A nanobody against a HEAT repeat protein from Methanomicrobiales

The target was a HEAT repeat domain-containing protein from Methanomicrobiales, and the sequence used may represent a single domain of it.

Target sequence: MSYMDIENLSMDELLKLLRHREIEIRWRAARALGSCGGDAVNPLIARLYDDDQNVRMLSIWSLGRIGDKRAIGPISRALHDPDTMIQIASEGALSRLRRS

Starting nanobody (VHH): QVQLVESGGGSVQAGGSLRLSCAASGSTLSGRLIAWFRQAPGKGREGVAVIFPDGTSYDAVKGRFTISQDNAKNTLYLQMNSLKPEDTAMYYCAAAGRSSWGTGGRVADSFDYWGQGTQVTVSS

The site was largely helical. It combined nonpolar target side chains, including I23, W27, M57, W61, M85 and I88, with the polar pair Q53 and N54. The starting binder laid CDR2 against W27 and W61, set framework residues against T84, M85 and I88, and reached Q53 and N54 with CDR3. All structures and binding outcomes described here were computed, not measured. Each trial was compared with the reference, meaning the best design up to that point, initially the starting nanobody.

Trial 1 combined three binder mutations: P to S at position 53, Y to R at position 58 and R to Y at position 106. In CDR2, the proline had touched target W27, and the tyrosine W61, I88, A89 and G92; the CDR3 arginine had engaged Q53 and N54. The combination seemed to hurt predicted binding badly. The variant could not be placed reliably, so its contacts were unknown and no single mutation could be blamed.

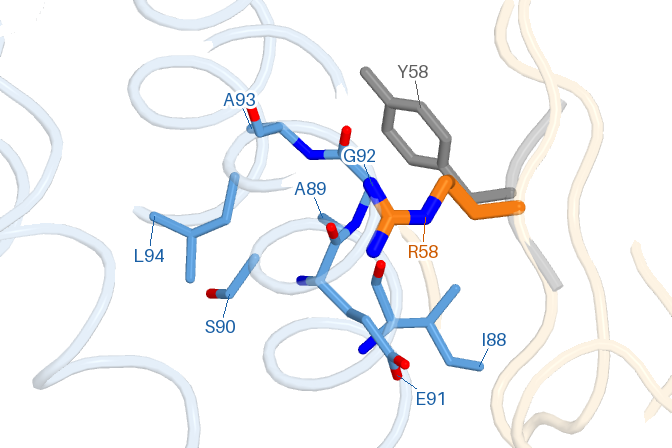
Y to R at position 58, overlaid on the earlier pose near target I88, A89 and G92, with the old side chain gray, the new one orange and target residues blue. Each close-up shows one of several predicted models, with close polar atoms joined by dashes; only those that persist from model to model count as bonds in the text.

Trial 2 changed D to Q at position 54 in CDR2, where the aspartate had touched target W61 and formed a salt bridge with R65. The variant underperformed the reference in predicted binding. Glutamine gave up both contacts and lay against target R31, while CDR3 lost backbone hydrogen bonds to Q53 and N54. The cost may therefore have extended beyond the missing charge.

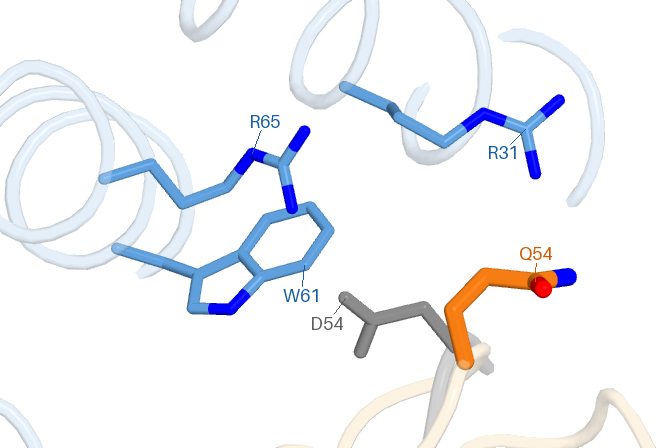
D to Q at position 54, with target R31, W61 and R65.

Trial 3 changed S to P at position 110 in CDR3, replacing a serine hydrogen-bonded to target N54. In the prediction, this looked like a step backward. Proline rested against Q53 and N54 without that bond, and the backbone bond from binder G105 to Q53 also disappeared. Nonpolar contact was apparently a poor substitute for hydrogen bonding here.

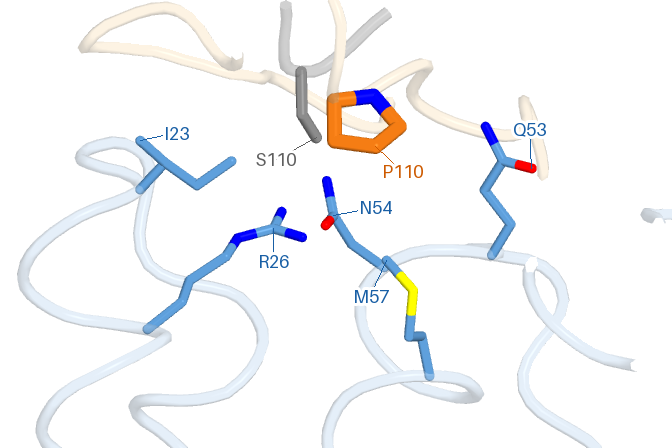
S to P at position 110, with target Q53 and N54.

Trial 4 altered CDR2 with F to V at position 52, P to L at position 53 and T to V at position 56. The phenylalanine had contacted target W27, M57 and W61, the proline had met W27, and the threonine had grazed W61. The variant was expected to grip far more loosely than the reference. Leucine reached W27, A30, R31 and W61, but binder V52 retained only W61 and V56 merely brushed target R96. Losing the aromatic ring was one plausible, unisolated cause.

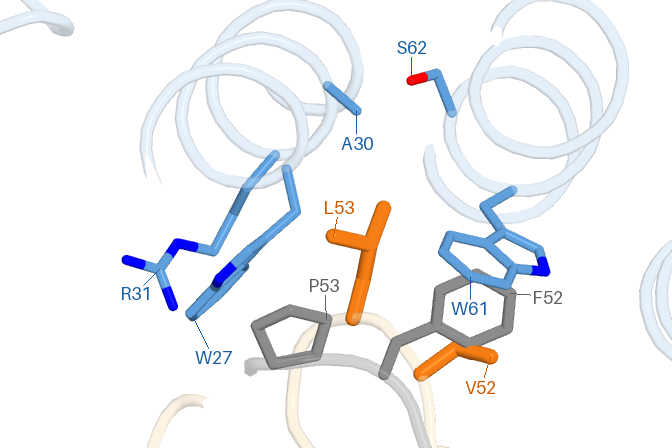
P to L at position 53 and F to V at position 52 near target W27, R31 and W61, with the old binder overlaid on the new pose.

Trial 5 changed V to S at position 107 in CDR3. The valine had nestled among target Q53, N54, M57 and M85, with its backbone hydrogen-bonded to Q53. The mutation seemed to weaken predicted binding. Serine bonded to target D83 but left N54 and M57, and binder G105 and R106 lost their backbone bonds to the target. The new polar contacts probably could not repay the lost packing and loop anchorage.

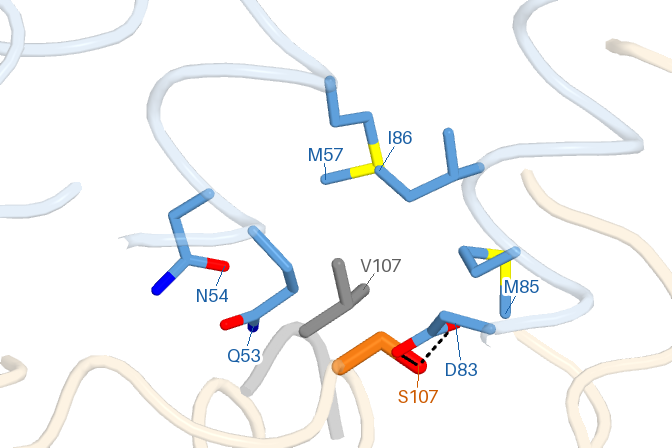
V to S at position 107, with target Q53, M57, D83 and M85.

Trial 6 changed V to H at position 107, replacing the same valine beside target M57 and M85. The modelled binder fell short of the reference. Histidine kept Q53 and M85 and hydrogen-bonded to D83, but lost N54 and M57. Similar behavior from small and large polar residues suggested that this spot preferred an aliphatic side chain.

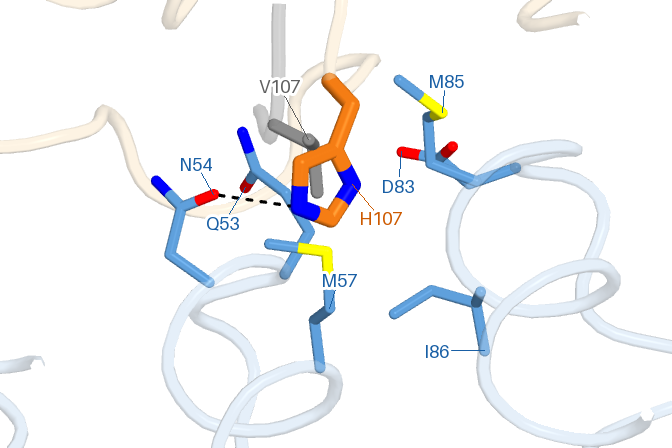
V to H at position 107, with target Q53, M57, D83 and M85.

Trial 7 changed D to E at position 54, lengthening the acid that met target W61 and R65. The mutant looked like a setback for predicted binding. Glutamate preserved both contacts, so these did not explain the result, although binder R106 lost its backbone bond to target N54. Charge alone did not appear sufficient at this position.

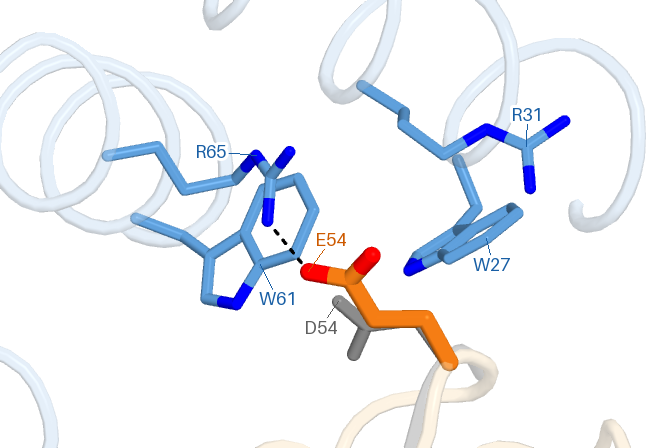
D to E at position 54, with target W61 and R65.

Trial 8 changed S to K at position 110, the hydrogen-bonding partner of target N54. The predicted grip was much looser than that of the reference. Lysine touched N54 without bonding to it, and the backbone bond from binder R106 to N54 also went. A long, charged chain probably fitted poorly where CDR3 approached the target so closely.

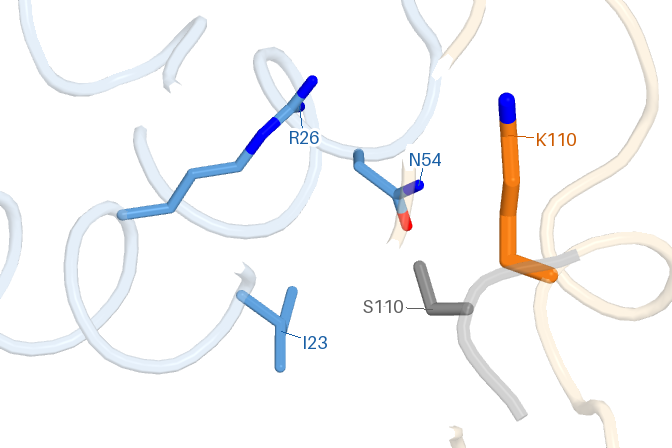
S to K at position 110, with target I23, R26 and N54.

Trial 9 changed Y to I at position 58, whose ring had spanned target W61, I88, A89 and G92. This seemed to hurt modelled binding. Isoleucine kept the other contacts but did not reach W61, suggesting that a shorter, branched chain covered this surface less well than a broad ring.

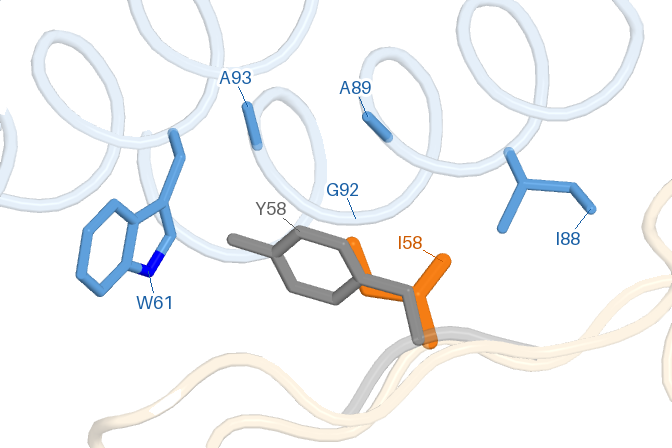
Y to I at position 58, with target W61, I88, A89 and G92.

Trial 10 changed F to Y at position 52, adding a hydroxyl to the ring that lay against target W27, M57 and W61. The variant outperformed the reference in predicted binding, and Y52 was carried forward. Tyrosine kept both tryptophans, and binder D59 gained contact with target I88 and a salt bridge to R96. Meanwhile, binder D54 lost its salt bridge and Y58 left W61 and I88. A small resettling of CDR2 may have helped, but the contacts gave no clear explanation.

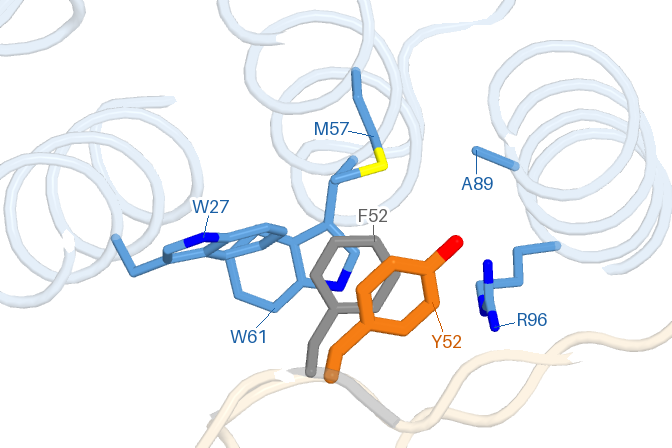
F to Y at position 52, with target W27, M57, W61 and R96.

Trial 11 changed S to L at position 110 in the new reference, removing the hydroxyl beside target N54. In the prediction, this looked like a large step backward. Leucine touched I23 and N54, but the hydrogen bond was gone, as were the links from binder G105 to target Q53 and from binder D59 to target R96. Its bulk probably displaced the loop.

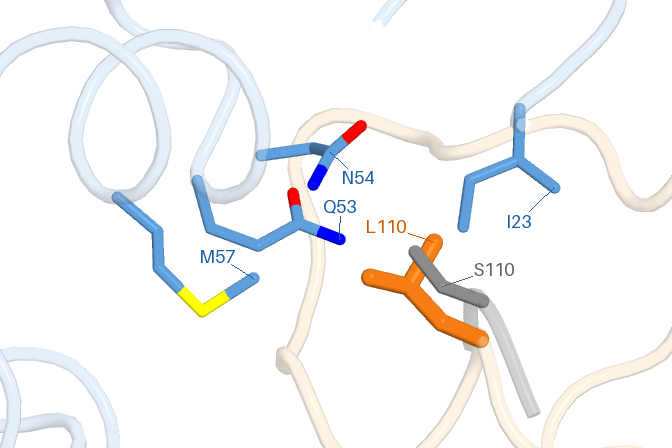
S to L at position 110, with target I23, Q53 and N54.

Trial 12 changed S to F at position 110, putting a ring where serine had bonded to target N54. The binder was expected to hold far more loosely than the reference. Phenylalanine reached target I23, R26 and N54, yet neither it nor binder R106 hydrogen-bonded to N54. Broader contact again seemed unable to replace a compact polar fit.

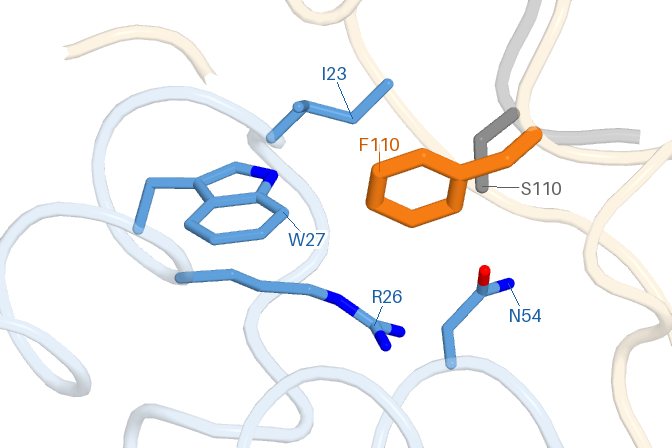
S to F at position 110, with target I23, R26 and N54.

Trial 13 made V to S at position 107 in the Y52 background, where valine touched target Q53, M57 and M85. The mutation seemed to damage predicted binding severely. Serine again turned to target D83, giving up M57 and the backbone bond to Q53. This reinforced the inference that a nonpolar side chain held the loop in place.

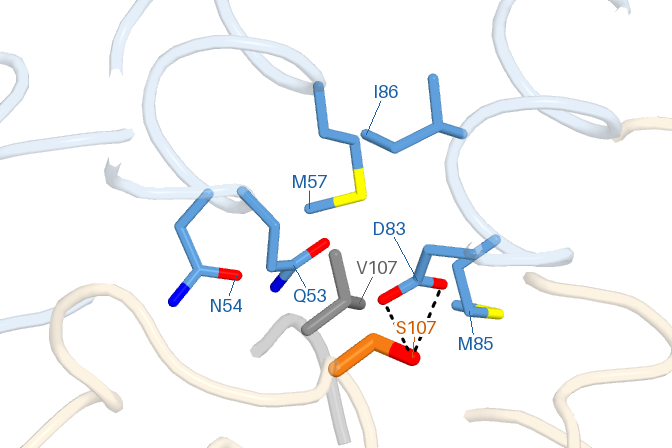
V to S at position 107, with target Q53, M57, D83 and M85.

Trial 14 changed R to K at position 98 in CDR3, where arginine only skimmed target I23 and E24. The modelled binder performed like the reference, and the mutation was not kept. Lysine made similarly faint contact with E22, I23 and E24. Exchanging one positive side chain for another at the rim probably altered little.

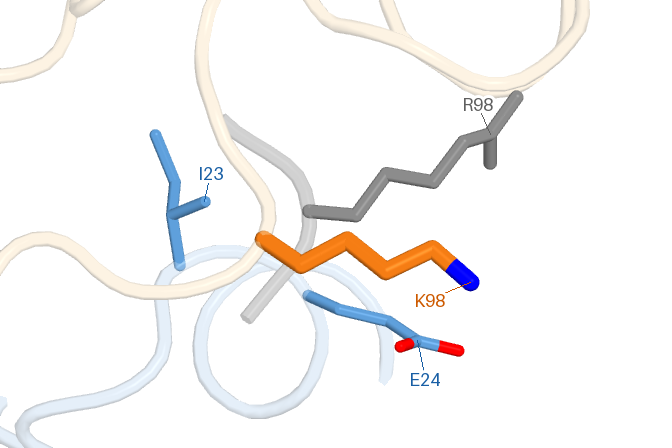
R to K at position 98, with target I23 and E24.

Trial 15 changed R to M at position 106. The arginine had leaned on target Q53 and bonded through its backbone to N54. The mutant looked like a major loss in predicted binding. Methionine only grazed Q53, N54 and D83, and binder G105 lost its bond to Q53. Although any residue offers a backbone, arginine may have helped position this stretch for hydrogen bonding.

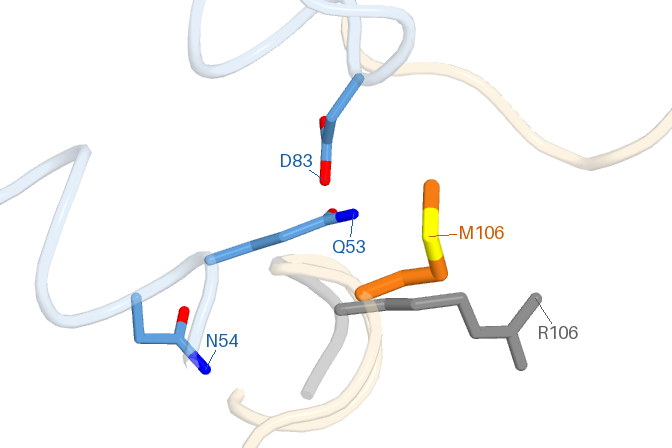
R to M at position 106, with target Q53, N54 and D83.

Trial 16 changed V to I at position 107, adding a carbon to the side chain beside target Q53, M57 and M85. The variant was predicted to grip more tightly than the reference, and I107 was carried forward with Y52. Isoleucine retained those contacts and the backbone bond to Q53 while also reaching N54 and I86; binder D54 regained its salt bridge to target R65. The larger aliphatic group probably filled the hollow more completely without disturbing the loop.

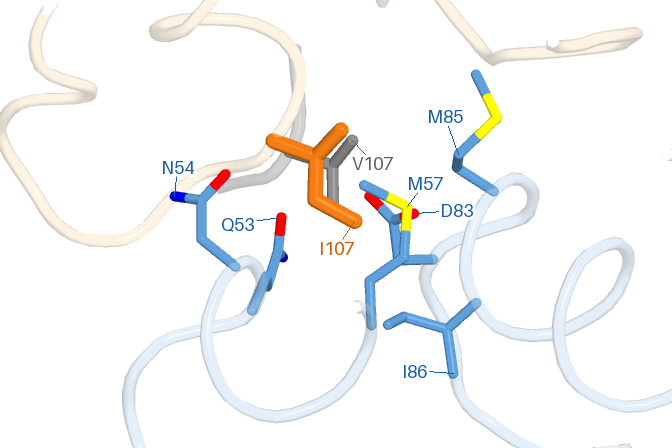
V to I at position 107, with target Q53, M57, M85 and I86.

Trial 17 combined V to Y at position 50, W to N at position 101 and R to T at position 106. The CDR2 valine had touched target M85, the CDR3 tryptophan R19, H20, R21 and R26, and the arginine Q53 and N54. The set seemed to hurt predicted binding greatly. Tyrosine spread across M57, M85, I88 and A89 and bonded to the A89 backbone, but asparagine scarcely reached R26 and threonine lacked the bond to N54. The CDR3 losses may have outweighed the added contacts, though the effects were not separated.

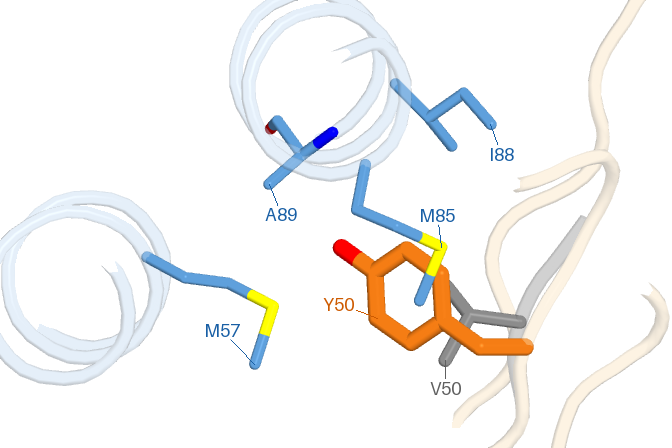
V to Y at position 50, with target M57, M85, I88 and A89.

Trial 18 combined L to F at position 33, R to G at position 98 and A to E at position 108. The CDR1 leucine had touched target W27; in CDR3, the arginine had skimmed I23 and E24, and the alanine had no lasting contact. The variant surpassed the reference in predicted binding, and all three mutations were kept. Phenylalanine contacted I23, W27, M57 and L58, whereas glycine only brushed I23 and glutamate found no steady partner. Fuller coverage of the nonpolar patch was a likely contributor, but no variant isolated it.

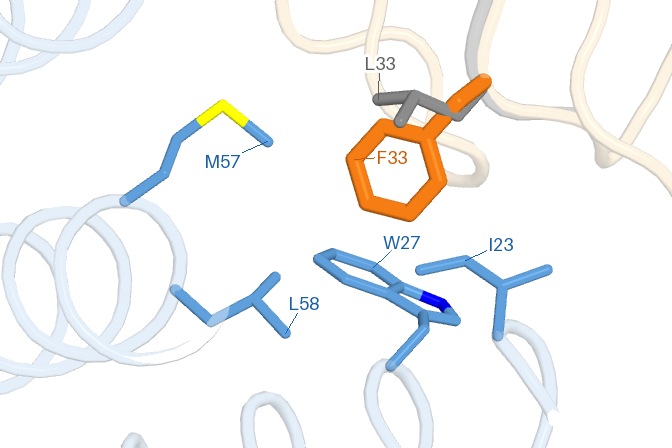
L to F at position 33, with target I23, W27, M57 and L58.

Trial 19 changed I to S at position 107, where isoleucine contacted target Q53, N54, M57, M85 and I86. The mutant looked like a step backward in predicted binding. Serine kept only M85 and bonded to D83, while binder G105 and R106 lost their backbone bonds to the target. Even with F33 present, the loop apparently needed its aliphatic anchor.

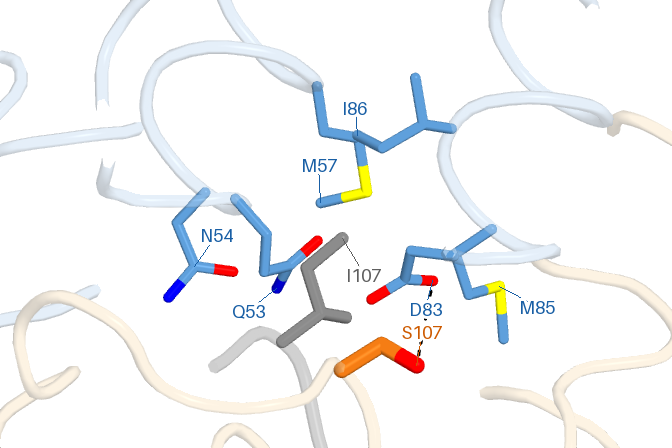
I to S at position 107, with target Q53, M57, D83, M85 and I86.

The best design overall came from trial 18 and was predicted to bind far better than the starting nanobody. It carried F33, Y52, G98, I107 and E108, and its interface was modelled with confidence.

Final sequence: QVQLVESGGGSVQAGGSLRLSCAASGSTLSGRFIAWFRQAPGKGREGVAVIYPDGTSYDAVKGRFTISQDNAKNTLYLQMNSLKPEDTAMYYCAAAGGSSWGTGGRIEDSFDYWGQGTQVTVSS

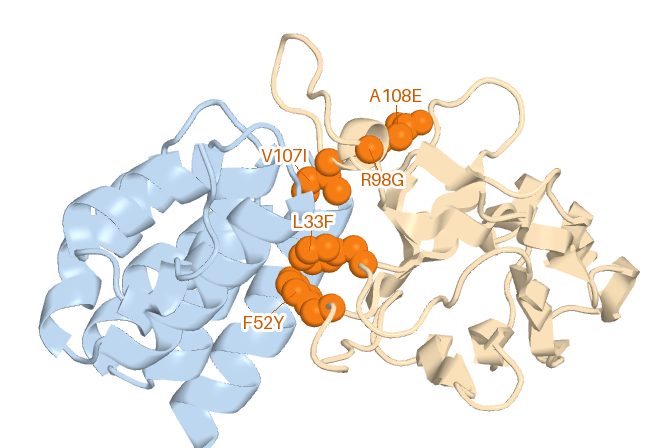
The final complex, with the target pale blue, the binder pale orange and side chains that differ from the start as orange spheres.

The predictions favored a binder whose CDR3 met target Q53 and N54 with hydrogen bonds, through the backbone of positions 105 to 107 and a small serine at 110. Arginine was preferred to methionine at 106. Position 107 called for a branched aliphatic chain, with isoleucine ahead of valine against target M57, M85 and I86. Around this anchor, the favored design placed aromatic rings on nonpolar surface: binder F33 against target I23, W27, M57 and L58, Y52 against both tryptophans, and Y58 over I88, A89 and G92. It also retained aspartate at 54, W101 beside target R21, and the framework contacts with target T84 and M85.

The predictions disfavored polar residues at binder position 107, proline or larger side chains at 110, glutamine or glutamate at 54, and isoleucine at 58. Salt bridges to target R65 and R96 came and went and were an unreliable guide. Added contact tended to improve predicted binding only when the hydrogen bonds to Q53 and N54 survived.